# Antibody variants against an actinomycete carrier domain

A binder at this site had to cover hydrophobic side chains while accommodating the charged and polar groups beside them. The target, a carrier domain-containing protein from Actinomycetes, presented phenylalanine, leucine and alanine on helices, next to loops bearing acidic residues, an arginine and exposed backbone. Burying nonpolar surface is generally favorable, but stripping water from a polar group is costly unless a partner takes its place.

Target sequence: MTACSAQDIQNSCGISNMPNLTEFTELRARIADIWRDLFAEPDMRIEDSDNFFALGASSLLAMRMATAVAEQCGVPLTVLTVAENPTLAGLAEQVRELAAAEGAREVGEL

Starting antibody Fv: VH: QVQLQESGPGLVKPSETLSLTCTVSGFSAKDNGAHWVRQAPGKGLEWLGVIYWGDNRYYNTPFTSRLTISVDTSKNQFSLKLSSVTAADTAVYYCARVYVYYFSHWGQGTLVTVSS VL: EIVLTQSPDFQSVTPKEKVTITCRASQSDSVRLHWYQQKPDQSPKLLIKHDSTLVSGIPSRFSGSGSGTDFTLTINSLEAEDAATYYCQQVHGALITFGQGTKLEIK

Predicted complex (target, then binder):
């Protein structure tokens, strides 16, 4: 049985439709697409160390980003979490950790 | 519309502190950041530093010991202080807004001359 | 620190000719490049963003190209009003660097 746990998320679950990517890599790509949409810059290249606020985002745009990421990734993300993890890589890792915690609670691990 | 306007004394004596204000409208200094750039007469653009949301400040390396960038959210103003000035600090000073890695809006600039 | 080096520093040009300005970055791993035009006593004006994207309202005779460490601004069929100083600019982390500028004058 291929049940995913918090431990399995860190080790990449073998989901058949994932293209040899870790959960972190997929989350990073989703967040980058959200940033491109929020800034209305579809041609923008985004790197792991890029900082959402250094790009010129307002706190209002940060609230919209937190909402979009929370909705699309199914995690309890707040603007404070974004402020504490403002880089693409840092936010993707925090989202990965939050998703793992949500998965552990939903599975009811003993 | 987004606007930035620099103000301050046009003449500063050597060894004193250069002090400028950037008044912004069309966006809130509470929720946004601002950059400072200068240009000596006949010379190129030189980025000085930034303050952005969360009170995060970054200064260009040559200025780290002399530069202070701050914000007064109640007045919708950013400020620049540059201590121990010399004639080499004579320049037009701009405040500006960066959007997605490029300068989207510039103030008109204000000339500060450092002279006895 | 990423240093941007423009070439040439100065060029005297004839109207209707093609003009090429280069910008070289000291490192390749972070460069996303923008181009500005500045006329005397004016603030800089954005021409090209994100390496090659022409800004709305800028004449199509301007184009940007390049990758890695080598970037080019091209003015195809120069006009008299294009006499100005041109700057390239990049951001790495929170740090911003400008090239030293290229001044174009009309012959």
């Amino acid at each position: 049985m291929t049940a995913c746990s918090a431990q399995d998320i860190q080790n990449s679950c073998g989901i058949s439709n994932m293209p040899n990517l870790t959960e972190f890599t997929e989350l990073r790509a989703r967040i980058a697409d959200i940033w491109r949409d929020l800034f209305a810059e579809p041609d923008m290249r985004i790197e792991d160390s890029d900082n959402f606020f250094a790009l010129g985002a307002s706190s209002l745009l940060a609230m919209r980003m937190a909402t979009a990421v929370a909705e699309q990734c199914g995690v309890p993300l707040t603007v404070l979490t974004v402020a504490e993890n403002p880089t693409l890589a840092g936010l993707a890792e925090q989202v990965r950790e939050l998703a793992a915690a949500e998965g552990a609670r939903e599975v009811g691990e003993l | 519309q987004v606007q930035l306007q620099e103000s301050g004394p046009g003449l500063v004596k050597p060894s004193e502190t250069l002090s400028l204000t950037c008044t912004v409208s069309g966006f809130s200094a509470k929720d946004n950041g601002a950059h400072w750039v200068r240009q000596a007469p006949g010379k190129g653009l030189e980025w000085l530093g930034v303050i952005y949301w969360g009170d995060n400040r970054y200064y260009n390396t040559p200025f780290t010991s002399r530069l202070t960038i701050s914000v007064d959210t109640s007045k919708n103003q950013f400020s620049l202080k540059l201590s121990s000035v010399t004639a080499a600090d004579t320049a037009v000073y701009y405040c500006a807004r960066v959007y997605v890695y490029y300068f989207s809006h510039w103030g008109q600039g204000t000339l500060v001359t450092v002279s006895s | 620190e990423i240093v941007l080096t423009q070439s040439p520093d100065f060029q005297s040009v004839t109207p209707k000719e093609k003009v090429t300005i280069t910008c070289r970055a000291s490192q390749s791993d972070s460069v996303r490049l923008h181009w500005y035009q500045q006329k005397p006593d004016q603030s800089p004006k954005l021409l090209i963003k994100h390496d090659s994207t022409l800004v709305s309202g800028i004449p199509s005779r301007f184009s940007g190209s390049g990758s890695g460490t080598d970037f080019t601004l091209t003015i195809n069929s120069l006009e008299a009003e294009d006499a100005a100083t041109y700057y390239c600019q990049q951001v790495h982390g929170a740090l911003i660097t400008f090239g030293q500028g290229t001044k174009l004058e009309i012959k």

Residues are numbered sequentially along each chain, not by an antibody convention. All structures and outcomes here were computed by structure prediction, and binding was never measured. Each round compared a mutant with the reference, the best design up to that point.

Round 1. Mutating heavy-chain tyrosine 52 to lysine, in CDR-H2, gave a design that ranked far lower than the start. The tyrosine had hydrogen-bonded to the target's Asn51 and rested against its Phe53. The mutant could not be placed reliably on the target, so its contacts were unknown. A flexible, charged side chain was presumably a poor neighbor for the phenylalanine ring, and the start remained the reference.

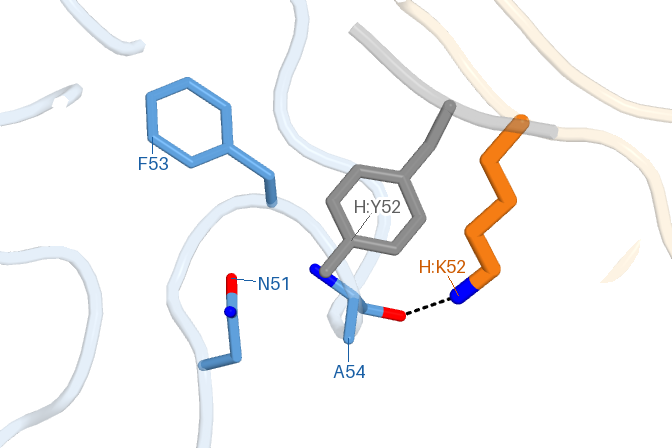
Heavy-chain tyrosine 52 (gray) to lysine (orange), with target Asn51, Phe53 and Ala54 in blue. Dashes in these pictures mark polar contacts in a single prediction; some don't hold up in repeat predictions, and the text doesn't count them.

Round 2. Changing light-chain serine 30 to valine, in CDR-L1, left the ranking essentially unchanged. Serine had only grazed the target's Glu47, whereas valine packed against it. Extra nonpolar contact with a charged loop residue apparently offered little, and the mutation was not kept.

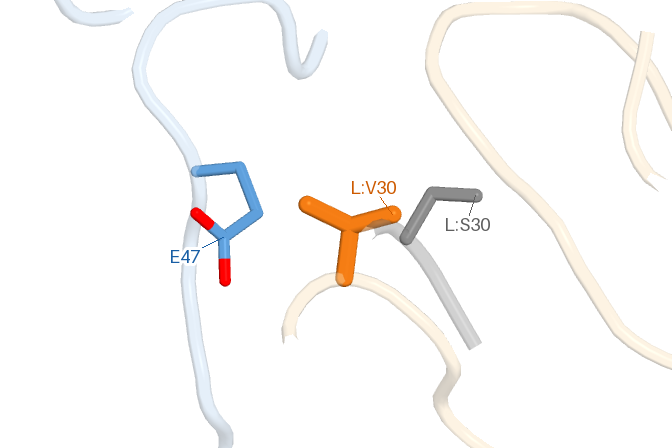
Light-chain serine 30 to valine, beside target Glu47.

Round 3. The mutation of light-chain arginine 32 to leucine, also in CDR-L1, was far inferior by the score. Arginine had formed a salt bridge with the target's Asp50, and it lay against target Arg45 and hydrogen-bonded to that residue's backbone. The leucine variant yielded no trustworthy model of the complex. The polar interactions probably outweighed any repulsion between the neighboring arginines, and leucine could supply none of them. Arginine stayed.

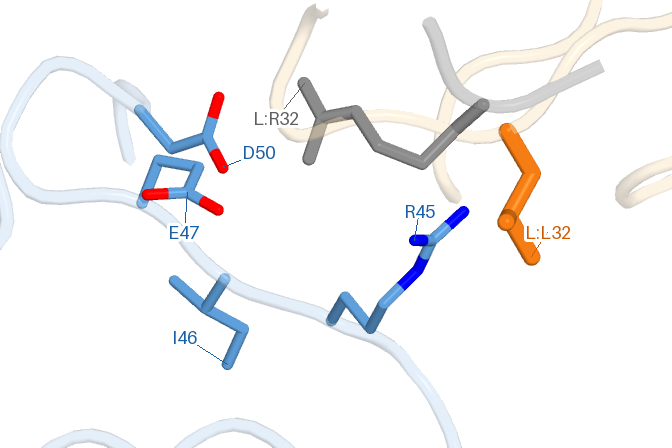
Light-chain arginine 32 to leucine, with target Arg45, Ile46, Glu47 and Asp50.

Round 4. Taking light-chain serine 30 to glycine produced a design about level with the reference. Glycine, like serine, only brushed the target's Glu47. Neither enlarging nor removing the side chain had mattered, which suggested a tolerant position at the edge of the interface. Serine was retained.

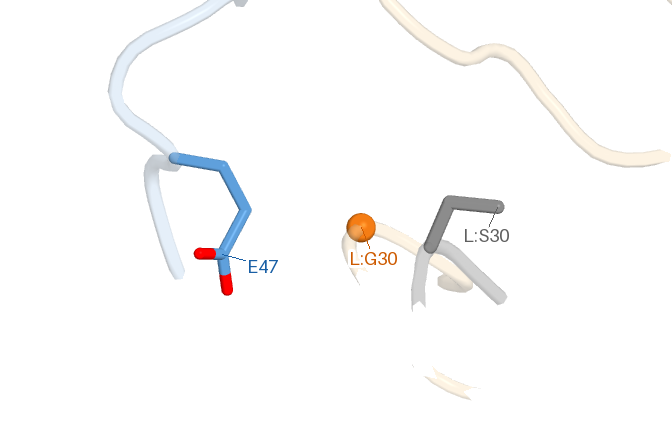
Light-chain serine 30 to glycine, beside target Glu47.

Round 5. With the mutation of heavy-chain tyrosine 52 to leucine, predicted affinity was higher. Leucine gave up the hydrogen bond to the target's Asn51 but kept the contact with Phe53 and added one with Ala54. Elsewhere, heavy-chain Tyr101 gained a hydrogen bond to the backbone of target Arg45, and heavy-chain Trp53 lost contact with target Ala83. A nonpolar fit against this helical patch seemed to be worth more than the tyrosine's hydrogen bond. This design became the reference.

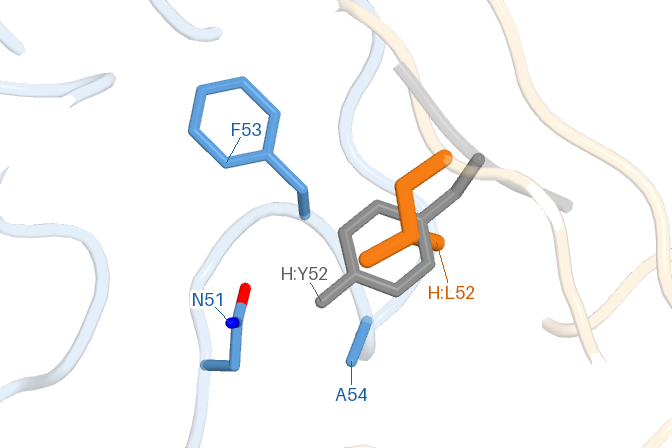
Heavy-chain tyrosine 52 to leucine, with target Asn51, Phe53 and Ala54.

Round 6. The mutation of heavy-chain tyrosine 101 to arginine, in CDR-H3, ranked lower. Tyrosine had hydrogen-bonded to the target's Asp50 and Arg45 backbone while lying against Asp50 and Leu55. Arginine kept the backbone bond and the Leu55 contact, and it formed a salt bridge with Asp50. However, light-chain Arg32 lost its own bonds to Asp50 and the Arg45 backbone, and heavy-chain Asn32 parted from target Ser58. The new arginine appeared to compete for partners that were already served, and it was not kept.

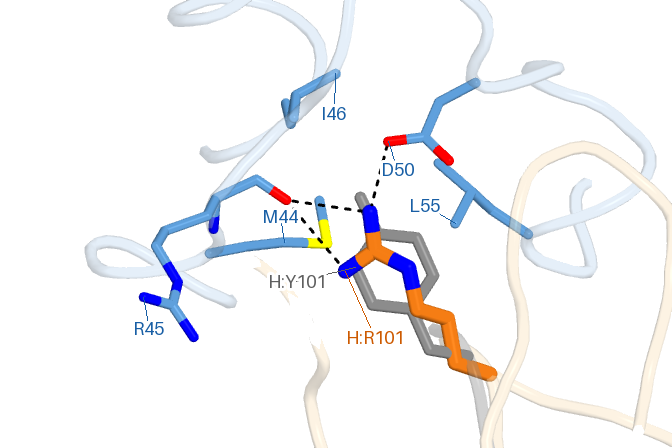
Heavy-chain tyrosine 101 to arginine, with target Arg45, Asp50 and Leu55.

Round 7. Predicted affinity was much lower after changing heavy-chain tyrosine 101 to lysine. Lysine also paired with the target's Asp50 and touched Leu55, but it lacked the bond to the Arg45 backbone. Target Arg45 also lost its hydrogen bond with the light-chain Val31 backbone and its salt bridge with light-chain Asp51. Again, a positive charge here seemed to unsettle the surrounding polar network, and tyrosine remained.

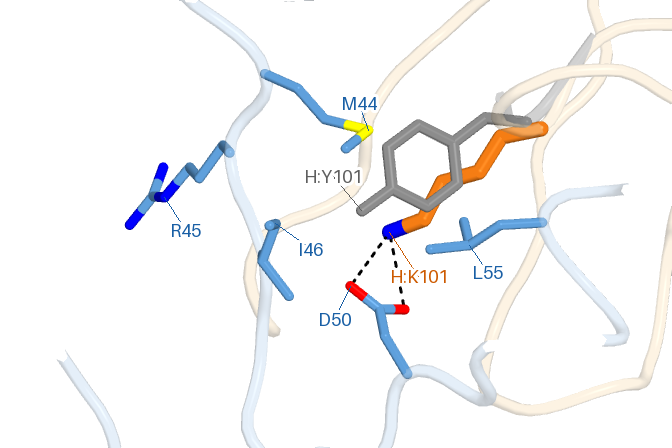
Heavy-chain tyrosine 101 to lysine, with target Arg45, Asp50 and Leu55.

Round 8. Mutating heavy-chain tyrosine 58 to proline, in CDR-H2, made the design inferior by the score. Tyrosine had only skimmed the target's Asn51, and proline made no consistent contact. Heavy-chain Asp31 lost its backbone hydrogen bond with target Ser59, and heavy-chain Tyr101 lost its bond to target Arg45, although some packing appeared on target Ser58 and Met44. Proline restricts the backbone and lacks an amide hydrogen, so it may have shifted the neighboring loops. The reference stood.

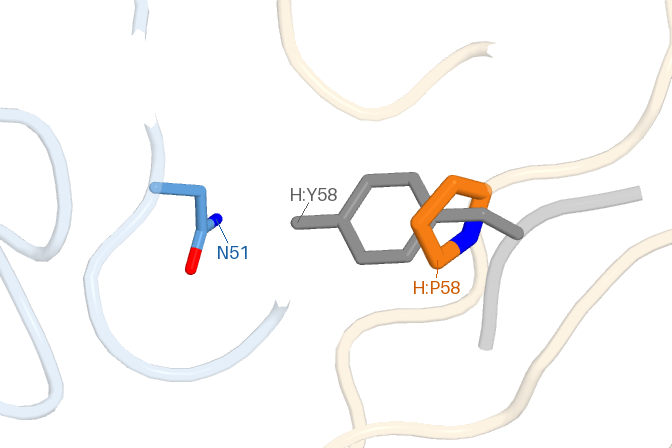
Heavy-chain tyrosine 58 to proline, near target Asn51.

Round 9. The change of heavy-chain tyrosine 101 to aspartate ranked far lower. Aspartate lost the tyrosine's hydrogen bonds and made only glancing contact with the target's Met44 and Leu55. Heavy-chain Asp31 and Asn32 also lost their interactions with target Ser59 and Ser58. Added packing by heavy-chain Val100 and a hydrogen bond from heavy-chain Tyr102 to target Glu41 did not compensate. A short carboxylate probably left space unfilled and was repelled by target Asp50. The mutation was dropped.

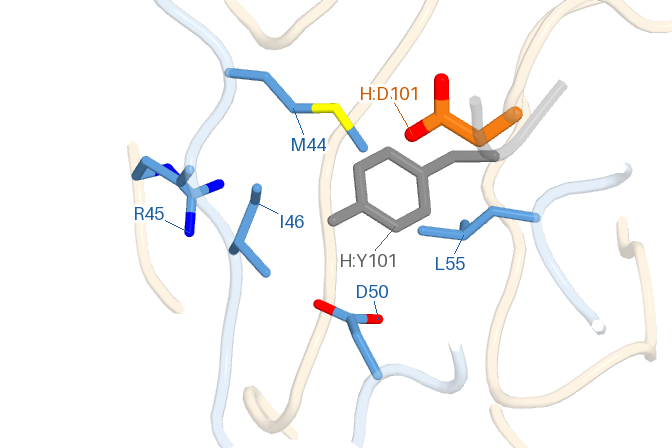
Heavy-chain tyrosine 101 to aspartate, with target Met44, Asp50 and Leu55.

Round 10. Changing heavy-chain leucine 52 to isoleucine lowered predicted affinity. Isoleucine still met the target's Phe53 but no longer packed against Ala54, while heavy-chain Val100 gained contact with target Met44. The two isomers differ in where they branch, so the result pointed to shape as well as hydrophobicity. Leucine was kept.

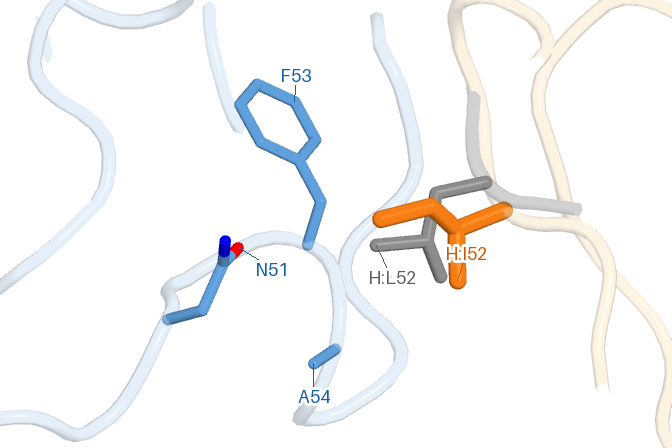
Heavy-chain leucine 52 to isoleucine, with target Asn51, Phe53 and Ala54.

Round 11. The mutation of light-chain alanine 94 to valine, in CDR-L3, was superior by the score. Alanine had scarcely reached the target's Ala54, whereas valine packed against both Ala54 and Asn51. Heavy-chain Val100 gained contact with target Met44, and heavy-chain Tyr101 lost its bond to the target's Arg45 backbone. The added methyl groups plausibly filled a gap beside the patch covered by heavy-chain Leu52. Valine joined that leucine in the new reference.

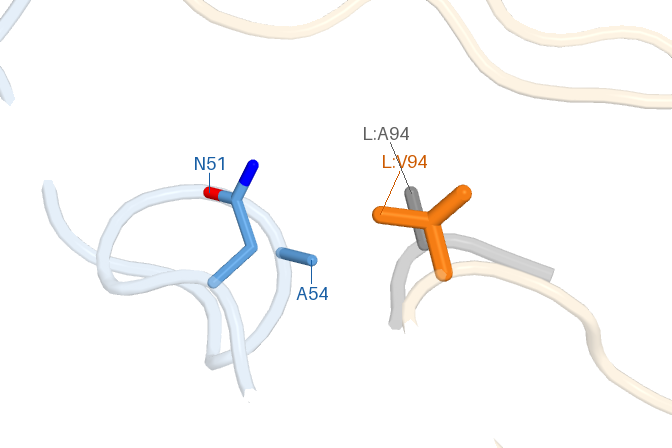
Light-chain alanine 94 to valine, with target Asn51 and Ala54.

Round 12. Taking heavy-chain leucine 52 to tryptophan gave a design that ranked lower. Tryptophan retained the contacts with the target's Phe53 and Ala54 and added Asn51, so the contacts alone did not explain the result. The large, rigid ring may have fitted less comfortably than leucine, which stayed.

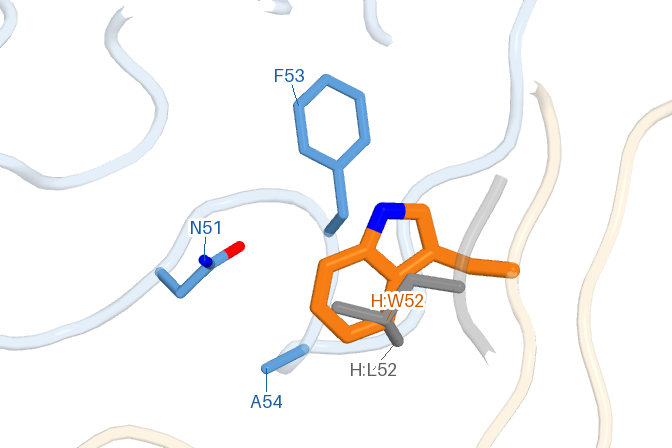
Heavy-chain leucine 52 to tryptophan, with target Asn51, Phe53 and Ala54.

Round 13. Taking light-chain valine 91 to leucine, in CDR-L3, gave a design that ranked higher. Valine had made no persistent contact with the target, and leucine only just reached its Ala54. Heavy-chain Tyr101 regained its bond to the target's Arg45 backbone and light-chain Ser30 hydrogen-bonded to target Glu47, while light-chain Lys49 lost its salt bridge with target Glu41. With so little direct contact, the benefit may have come from repositioning neighboring residues. The mutation was carried into the reference.

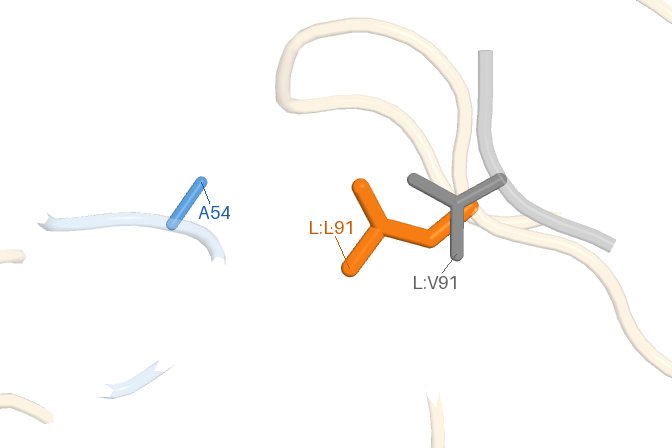
Light-chain valine 91 to leucine, near target Ala54.

Round 14. Predicted affinity was lower with the mutation of heavy-chain tyrosine 101 to valine. In this reference, tyrosine lay against the target's Met44, Asp50 and Leu55 and hydrogen-bonded to Asp50 and the Arg45 backbone. Valine kept only a faint contact with Leu55, apparently being too short to span the site. Heavy-chain Trp53 regained target Ala83 and light-chain Lys49 regained target Glu41, but these did not make up the difference, and tyrosine was retained.

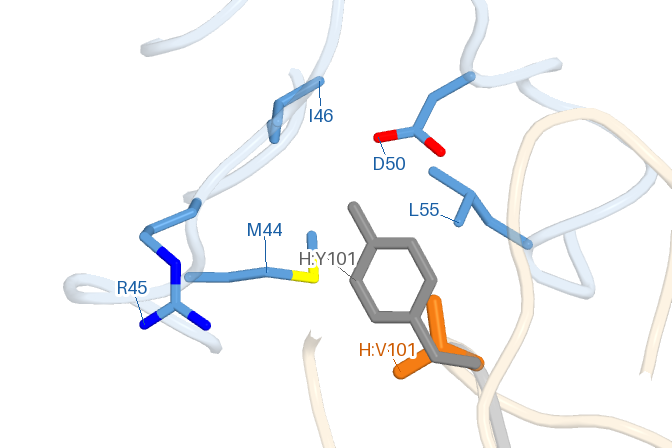
Heavy-chain tyrosine 101 to valine, with target Met44, Arg45, Asp50 and Leu55.

Round 15. Changing light-chain valine 94 to alanine was inferior by the score. Packing against the target's Asn51 and Ala54 dwindled to a light touch on Ala54, with no changes seen elsewhere. This reversal of round 11 supported the inference that valine's own contacts provided its benefit. Valine stayed.

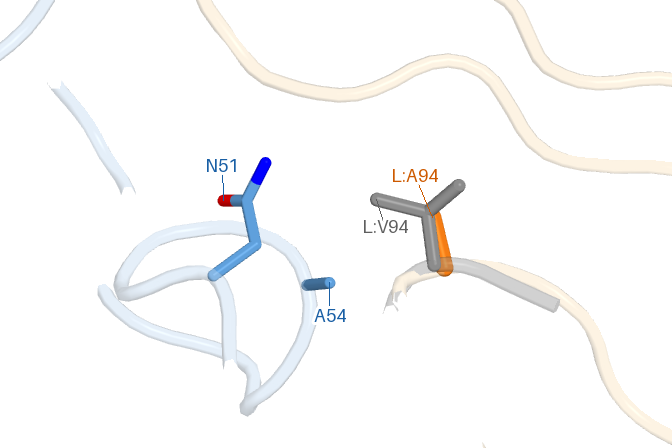
Light-chain valine 94 to alanine, with target Asn51 and Ala54.

Round 16. The mutation of heavy-chain tyrosine 101 to tryptophan ranked lower. Tryptophan preserved packing with the target's Met44 and Leu55, but lost the contact with Asp50 and the hydrogen bonds to Asp50 and the Arg45 backbone. Heavy-chain Val100 also came away from target Met44. Aromatic bulk seemed insufficient without a suitably placed hydroxyl, and the reference was unchanged.

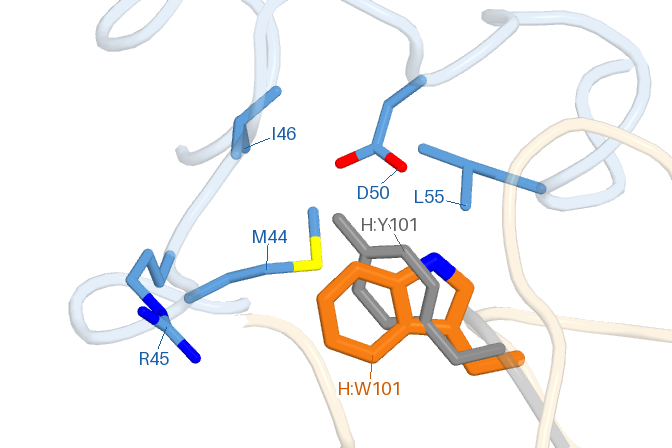
Heavy-chain tyrosine 101 to tryptophan, with target Met44, Arg45, Asp50 and Leu55.

The best design of the series combined heavy-chain tyrosine 52 to leucine, light-chain alanine 94 to valine and light-chain valine 91 to leucine. It ranked far higher than the start, and its interface was predicted with confidence.

Final sequence: VH: QVQLQESGPGLVKPSETLSLTCTVSGFSAKDNGAHWVRQAPGKGLEWLGVILWGDNRYYNTPFTSRLTISVDTSKNQFSLKLSSVTAADTAVYYCARVYVYYFSHWGQGTLVTVSS VL: EIVLTQSPDFQSVTPKEKVTITCRASQSDSVRLHWYQQKPDQSPKLLIKHDSTLVSGIPSRFSGSGSGTDFTLTINSLEAEDAATYYCQQLHGVLITFGQGTKLEIK

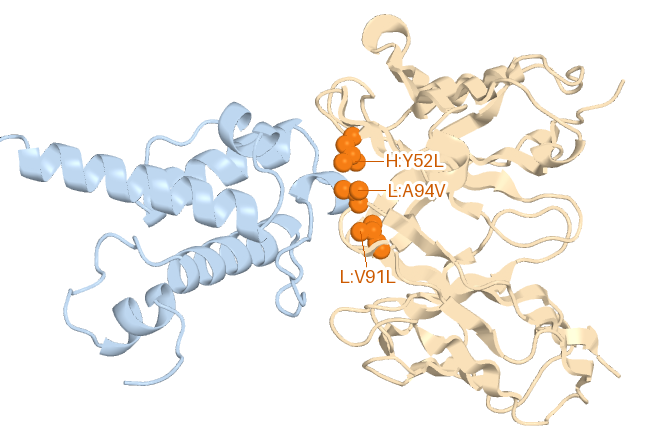
The final complex, with the target in pale blue, the binder in pale orange and the side chains that differ from the start as orange spheres.

Against the target's charged loop, the predictions favored tyrosine at heavy-chain 101 and arginine at light-chain 32, both engaging target Asp50 and the Arg45 backbone. Tyrosine combined those hydrogen bonds with packing on target Met44 and Leu55, and it outranked every replacement tried. Light-chain Val31 and Asp51 also held target Arg45. Heavy-chain Asp31, Asn32, Trp53, Tyr99 and Val100 made most of the remaining contacts, though none was varied.

Around the target's Phe53 and Ala54, the predictions favored medium-sized aliphatic side chains: leucine at heavy-chain 52, valine at light-chain 94 and, perhaps indirectly, leucine at light-chain 91. Light-chain 30 accepted serine, valine or glycine about equally.

The predictions disfavored lysine, isoleucine or an aromatic ring at heavy-chain 52, proline at heavy-chain 58, leucine at light-chain 32 and alanine at light-chain 94. At heavy-chain 101, they argued against giving up the tyrosine's hydrogen bonds and against charge of either sign, even when it offered a new salt bridge.